Engineer: What surface of the target does the binder cover?

Analyst: The target is an acyl-CoA thioesterase from Gammaproteobacteria. The binder, a 63-residue minibinder, lies along an exposed strand edge and reaches a neighboring helix and loop. Every structure and outcome here is predicted, not measured.

Engineer: The target sequence is: MRLTNSQTIMNWDYLEPYTSELNVTHSDIDGMGHANNTCYAIWCENCAWKHSEDLGLTLQDYQRLDRGVVVHKASYNYLLPAFENNQLMIATWLTNCDYKLRLERRFQVINLQTKQTLMKAHWLMICTVLSTGKPARFPSKFIEVYGSAIVPSK

The starting binder is: DKISFFFFVPFFFEFIKRDGNTVKLRVLVLTRDGKWKLVDVEGILESPNHLTIDFEKLFKKIN

Modelled complex:
Amino acid sequence: MRLTNSQTIMNWDYLEPYTSELNVTHSDIDGMGHANNTCYAIWCENCAWKHSEDLGLTLQDYQRLDRGVVVHKASYNYLLPAFENNQLMIATWLTNCDYKLRLERRFQVINLQTKQTLMKAHWLMICTVLSTGKPARFPSKFIEVYGSAIVPSK
Amino acid sequence: DKISFFFFVPFFFEFIKRDGNTVKLRVLVLTRDGKWKLVDVEGILESPNHLTIDFEKLFKKIN
């Protein structure tokens, strides 16, 4: 075999991840010599945005429906540092939905050279009316898109 | 007048100070009127490398 698919050998916590690759640049490095922990939050946000677009929800959809999902609780578990020029893969999953207003998303960042997990994150999101900022039930479009994307239990 | 919180744009946070397991964080949020605003929130260090941020108080203030 002359080809190896490194994505198929990643130790992801869940099946069927949405993945994106990124490189740690000099501007990501803090005075401690590794990527600033705030970088992970930004990477999670970007990955979540890309995943929702891939699932078929766009900014125009959120604006038309006057609905979005808003993070009410976030946790970040920083396991190992990332260094300049590391090549990373971030994965995200939708892991739980109550089909009313709650949606949970998880993230995992792996260093592609070492295959070690660097960070895991968990978001509890609440469906929110954008014009008022108040919680509300999912519109049918959100249930259709997010509900069908919930990954299977291990 | 009113502050709305969007999660469809990146946000940034930094530690301000730590008191035991409680940390004060400054986060950058995008309000519904299109302005970026720095707001203070509380986080809990569940362990030295595990940060949890609860945004509930922030949402109550903006409603």

In the first variant, the binder gets isoleucine in place of Phe13, threonine in place of Glu14, leucine in place of Arg32 and glutamine in place of Leu51. What do the originals touch?

Analyst: Phe13 rests on the target's helix at Thr38 and Ala41, and Glu14 grazes Thr38. Arg32 meets target Leu130 and hydrogen-bonds to Ser131's backbone, while Leu51 pairs backbones with target Tyr76. The variant underperforms badly in silico, with no reliable placement. Leucine cannot reproduce arginine's side-chain bond, but any of the mutations could be responsible.

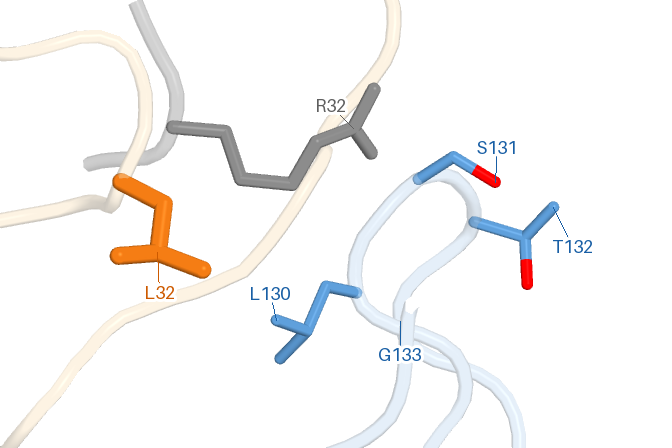
Leucine in place of Arg32, overlaid on the earlier pose near Leu130 and Ser131, with the old side chain gray, the new orange and target residues blue. Only one of the repeated predictions is pictured each time, with dashes for its possible hydrogen bonds; the text follows the consensus of the predictions, so the two can differ.

Engineer: What about leucine in place of Pro10 and threonine in place of His50?

Analyst: Pro10 brushes target Glu45, and His50 leans on target Asn77. The pair is predicted to be harmless, without being helpful, so the starting design remains the current lead. Leu10 forms a backbone hydrogen bond to Glu45, Thr50 bonds to Asn77, and binder Thr52 to target Ser75. Extra bonds may merely replace ones made with water.

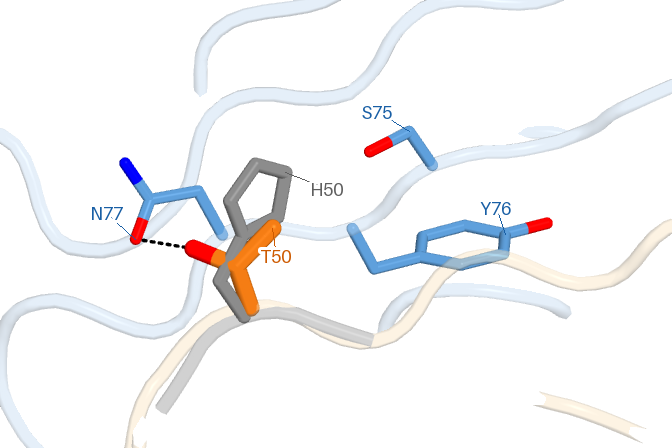
Threonine in place of His50, beside target Ser75, Tyr76 and Asn77.

Engineer: And isoleucine in place of Phe11, aspartate in place of Phe55 and threonine in place of Phe59?

Analyst: Phe11 contacts target Glu45. Phe55 and Phe59 cover target Val71 and His72, with Phe55 also bonding to His72's backbone and Phe59 reaching Val70. This is computed to be highly unfavorable, and the docking becomes uncertain. Small polar groups probably cannot replace rings over that largely nonpolar patch.

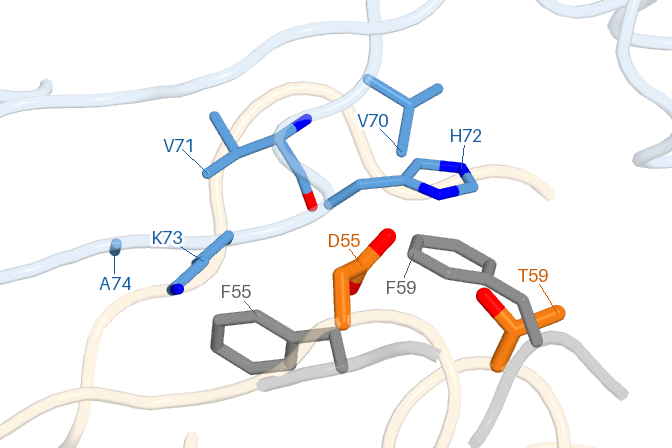
Aspartate in place of Phe55 and threonine in place of Phe59, by target Val70 through Ala74.

Engineer: Suppose we put asparagine in place of Ile3, arginine in place of Val9 and leucine in place of Pro10.

Analyst: Ile3 has no stable contact, and the others skim target Glu45. This variant outperforms the start in silico and becomes the current lead. Arg9 forms a salt bridge with Glu45 and a hydrogen bond to target Asn46, while Asn3 and Leu10 touch the target only lightly. A long, positive side chain suits that acidic spot and plausibly contributes, though it is not isolated.

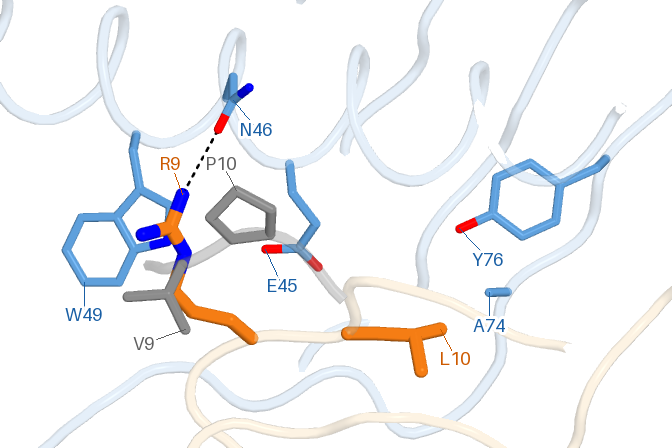
Arginine in place of Val9 and leucine in place of Pro10 near target Glu45, Asn46 and Trp49, with the old binder overlaid on the new pose.

Engineer: Next come tyrosine in place of Phe6, methionine in place of Phe13, tyrosine in place of Leu45 and threonine in place of His50.

Analyst: Phe6 lies against the target's loop from Leu130 to Gly133, Phe13 against Thr38 and Ala41, and His50 against Asn77. Leu45 has no lasting partner. The set is predicted to be helpful and is carried forward. Neither tyrosine holds a contact, but Met13 keeps its predecessor's and adds a backbone bond to Thr38. Thr50 bonds to Asn77, and binder Leu10 settles onto target Ile42 and Glu45. A closer fit along the helix may explain it.

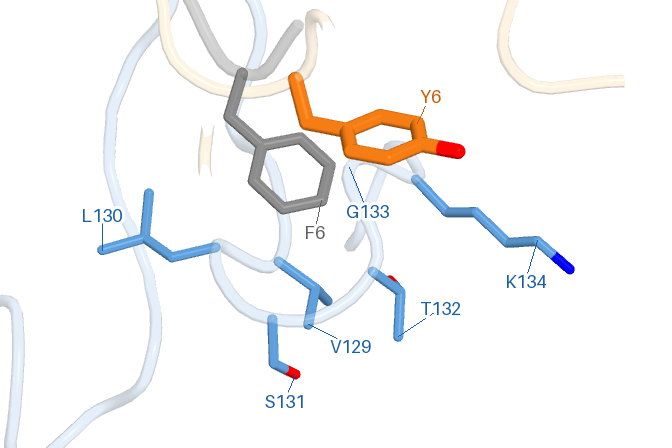
Tyrosine in place of Phe6, near target Val129 through Lys134.

Engineer: How about alanine in place of Leu51, glycine in place of Asp54, leucine in place of Phe55 and tryptophan in place of Glu56?

Analyst: Leu51 and Phe55 pair backbones with target Tyr76 and His72, and Phe55 covers Val71. Asp54 and Glu56 graze His72. The combination is predicted to be very harmful, leaving no trustworthy pose. Smaller side chains and a flexible glycine may loosen the binder's pairing strand.

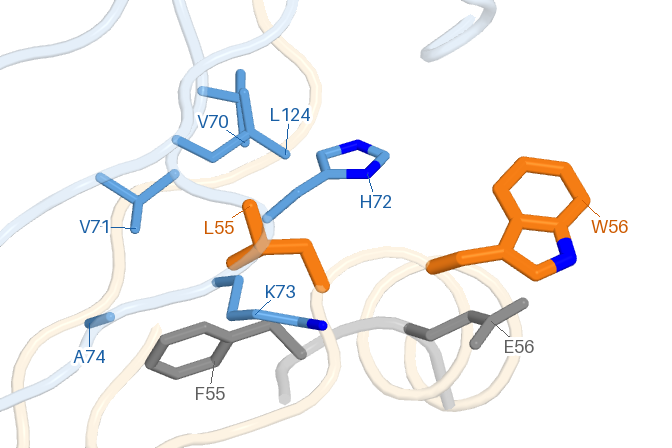
Leucine in place of Phe55 and tryptophan in place of Glu56, overlaid on the earlier pose near target Val71 and His72.

Engineer: Take phenylalanine in place of Arg32, glutamate in place of Ile53, glutamine in place of Glu56 and lysine in place of Phe59.

Analyst: Arg32 bonds to target Ser131's backbone. Ile53 pairs with target Ala74 and leans on Tyr76, Glu56 skims His72, and Phe59 sits on Val70. In silico this falls far below the current lead, without a dependable binding mode. Putting charges into nonpolar contacts is a likely cost, as is losing the arginine.

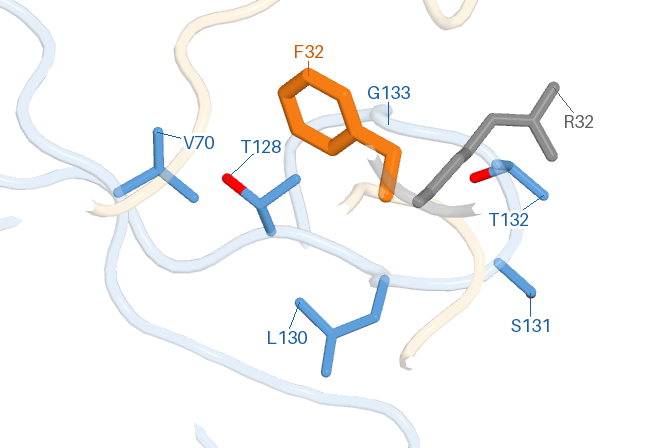
Phenylalanine in place of Arg32, near target Leu130, Ser131 and Thr132.

Engineer: What happens with leucine in place of Phe12, glycine in place of Leu51 and lysine in place of Ile53?

Analyst: Phe12 brushes target Ile42, while Leu51 and Ile53 pair with the target's strand at Tyr76 and Ala74. The result is computed to be strongly unfavorable, and placement is unreliable. Glycine is a poor strand former, and both charges tried at position 53 accompany large losses, suggesting that a nonpolar residue fits better.

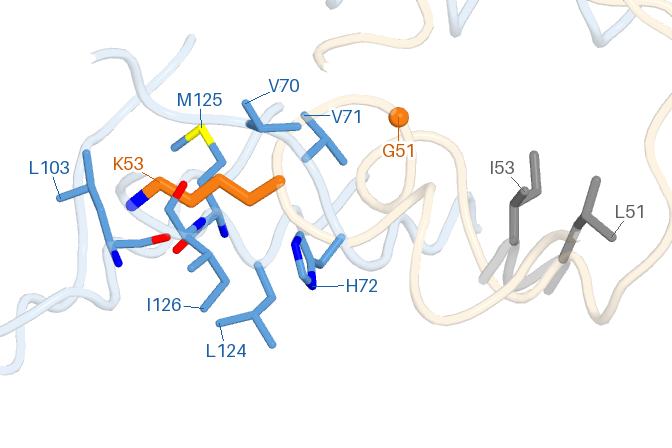
Lysine in place of Ile53 and glycine in place of Leu51, overlaid on the earlier pose, with target residues including Val70, Val71 and His72.

Engineer: And tyrosine in place of Asn49, phenylalanine in place of Leu51 and isoleucine in place of Phe59?

Analyst: Asn49 and Leu51 pair backbones with target Tyr78 and Tyr76, and Phe59 contacts Val70. This variant underperforms by a wide margin in silico. The pairing survives and Phe51 adds contact with Tyr78, but Ile59 loses its hold, and binder Leu10 and Phe15 lose target Ala41 and Thr38. Position 59 may need the ring's reach as well as its nonpolar character.

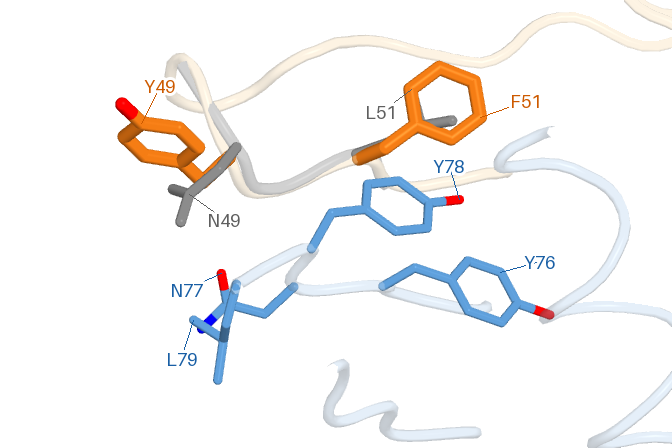
Phenylalanine in place of Leu51 and tyrosine in place of Asn49, beside target Tyr76 through Leu79.

Engineer: Consider serine in place of Tyr6, asparagine in place of Met13 and glutamine in place of Glu14.

Analyst: Tyr6 has no steady partner, Met13 holds target Thr38 and Ala41, and Glu14 grazes Thr38. These mutations are predicted to be severely harmful. The binder shifts, Asn13 only skims Thr38, and binder Arg9 and Leu10 lose target Trp49 and Ile42. Asparagine may be too short and polar to anchor on this helix.

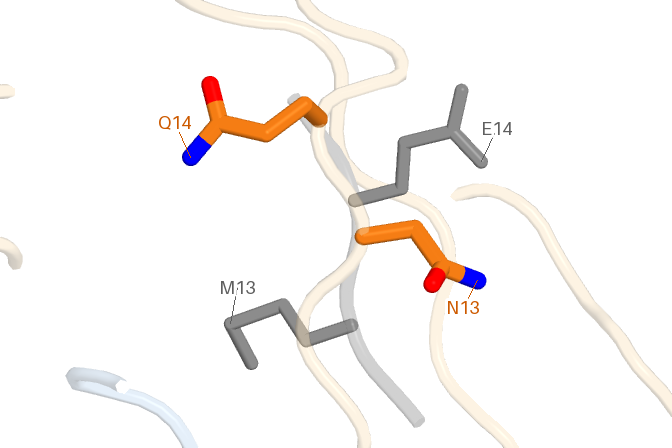
Asparagine in place of Met13 and glutamine in place of Glu14, with the old binder overlaid on the new pose.

Engineer: What of valine in place of Phe11 and serine in place of Glu56?

Analyst: The originals lightly touch target Ile42 and His72, respectively. The pair is computed to be favorable, giving a new current lead. Both contacts stay light, but binder Phe8 gains target Trp49, Leu59 and Tyr62, while binder Phe7 leaves Leu130. The benefit may be indirect, through repositioning of that binder loop.

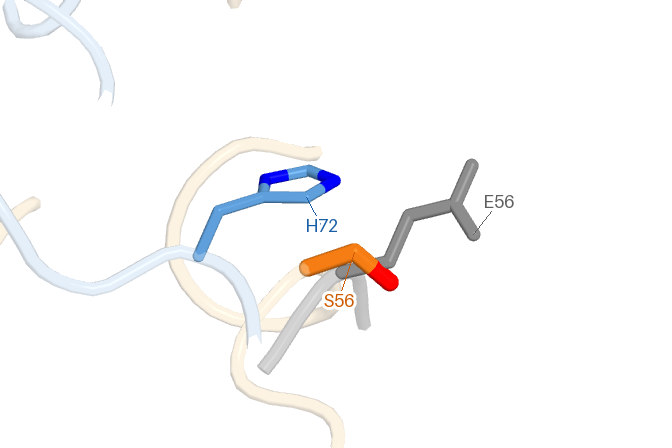
Serine in place of Glu56, beside target His72.

Engineer: Now glutamine in place of Phe12, isoleucine in place of Lys24 and lysine in place of Trp36?

Analyst: Only Phe12 touches the target, faintly, at Ile42. The variant outperforms the current lead in silico and replaces it. Gln12 keeps that faint contact, the other two stay clear, and binder Phe8 loses target Tyr62. The contacts do not explain the gain.

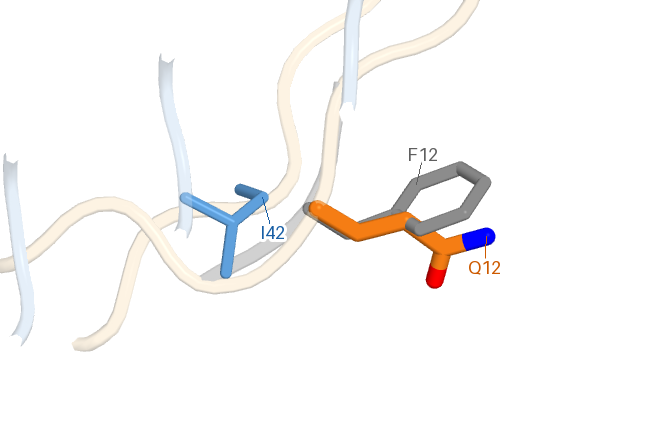
Glutamine in place of Phe12, beside target Ile42.

Engineer: How do alanine in place of Arg9, phenylalanine in place of Leu51 and lysine in place of Asp54 fare?

Analyst: Arg9 lies against target Glu45 and Trp49 and bonds to Asn46. Leu51 pairs with Tyr76, and Asp54 brushes His72. The change is computed to be markedly unfavorable. Ala9 retains only Trp49, and although Phe51 reaches Tyr78, binder Ile53 loses Tyr76 and Met13 loses its bond to Thr38. Removing the arginine probably hurts, but both variants with Phe51 fare poorly, so it is suspect too.

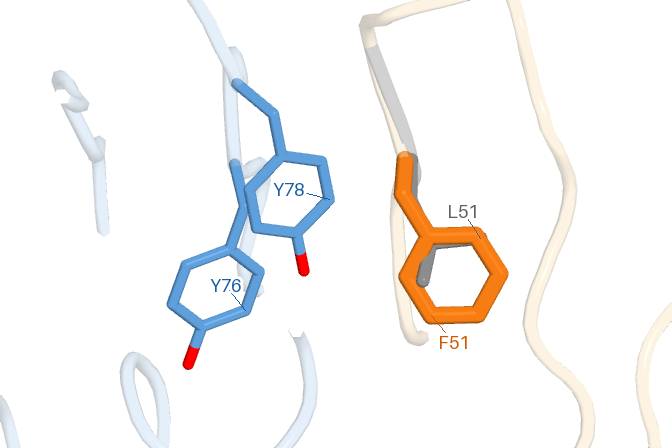
Phenylalanine in place of Leu51, by target Tyr76 and Tyr78.

Engineer: Then there are alanine in place of Phe7, arginine in place of Leu30, serine in place of Lys35 and glutamine in place of Asn63.

Analyst: Phe7 now contacts target Trp49 and Leu130, and the rest have no regular partners. Together they are predicted to be helpful and are kept. The pose shifts, Ala7 and Gln63 graze Leu130, and binder Phe59 trades target Val70 for Leu130 and Gly133. Less bulk at position 7 may allow the new fit.

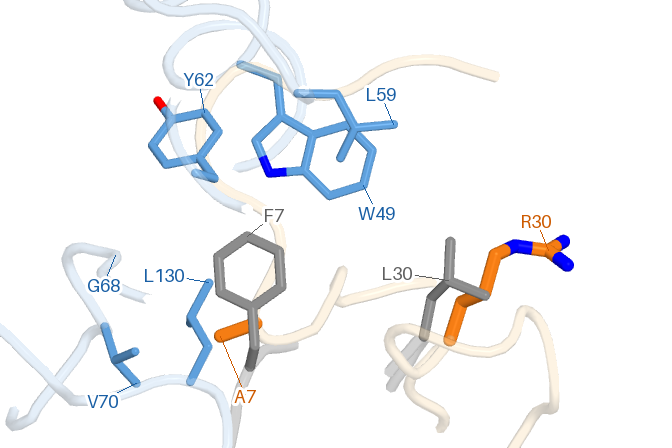
Alanine in place of Phe7 and arginine in place of Leu30, with target Trp49, Val70 and Leu130.

Engineer: What about phenylalanine in place of Ser4, valine in place of Tyr6 and asparagine in place of Phe8?

Analyst: Ser4 holds no contact, Tyr6 skims target Leu130, and Phe8 rests on Val70. This underperforms the current lead in silico. Val6 reaches target Trp49 and Tyr62, but Asn8 merely brushes Glu45, and binder Phe59 loses Thr128, Leu130 and Gly133. Losing those ring contacts probably outweighs the gain.

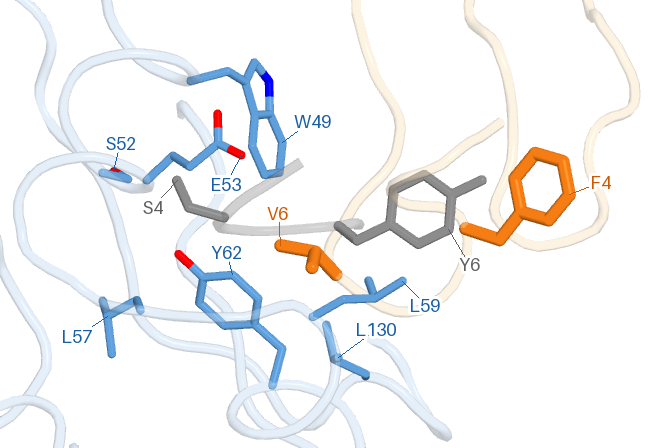
Valine in place of Tyr6 and phenylalanine in place of Ser4, near target Trp49, Tyr62 and Leu130.

Engineer: And valine in place of Ser4, aspartate in place of Ala7 and leucine in place of Phe8?

Analyst: Ser4 is unengaged, Ala7 grazes target Val70 and Leu130, and Phe8 contacts Val70. The set is predicted to be harmful. Leu8 keeps Val70, but binder Arg9 and Arg32 lose their bonds to target Asn46 and Leu130. Asp7, now brushing Trp49, may suit these nonpolar surroundings poorly.

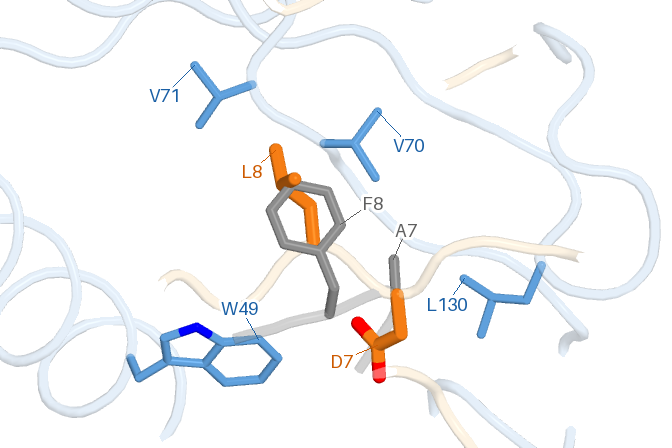
Leucine in place of Phe8 and aspartate in place of Ala7, near target Trp49, Val70 and Leu130.

Engineer: What about tryptophan in place of Asp1, aspartate in place of Asn49 and glycine in place of Asp54?

Analyst: Asp1 has no fixed contact, Asn49 pairs with target Tyr78, and Asp54 skims His72. This is computed to be unfavorable, so the current lead stands. Asp49 keeps the pairing and adds a bond to target Asn77, but binder Ser56 loses its backbone bond with His72, and Phe55 loses Ala74. Glycine may let that end of the strand fray.

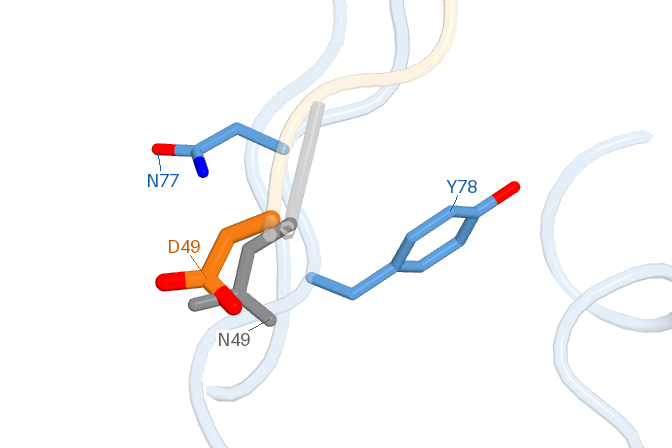
Aspartate in place of Asn49, beside target Asn77 and Tyr78.

Engineer: Which design is best overall?

Analyst: The one that adds Ala7, Arg30, Ser35 and Gln63 to the earlier retained mutations. It far outperforms the start in silico, with a confidently predicted interface. Its sequence is: DKNSFYAFRLVQMEFIKRDGNTVILRVLVRTRDGSKKLVDVEGIYESPNTLTIDFSKLFKKIQ

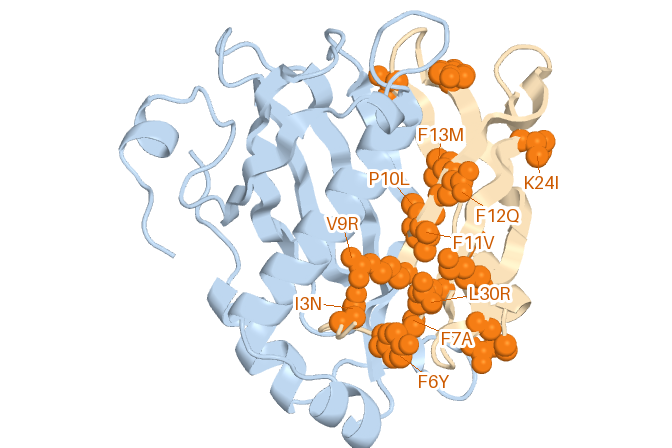
The whole final complex, with the target pale blue, the binder pale orange and side chains that differ from the start as orange spheres.

Engineer: So what does this target want from a binder?

Analyst: The predictions favor a strand spanning binder positions 49 to 56, pairing backbones with target Tyr78, Tyr76, Ala74 and His72. Along it they favor leucine at 51, nonpolar side chains at 53 and 55, and threonines at 50 and 52 bonding to target Asn77 and Ser75.

Against the target's helix, they favor binder Arg9 by Glu45 and Asn46, Leu10 on Ala41 and Ile42, and a sizable nonpolar residue such as Met13 on Thr38. Binder Phe8 covers target Val70, while Phe59's ring and Arg32's hydrogen bond hold the loop around target Leu130.

They disfavor glycine in the pairing strand, charge at 53 or 55, shortening Arg9, and replacing Arg32, Leu51 or Phe59. Because the mutations come in groups, these are patterns across variants, and no single residue's effect is established.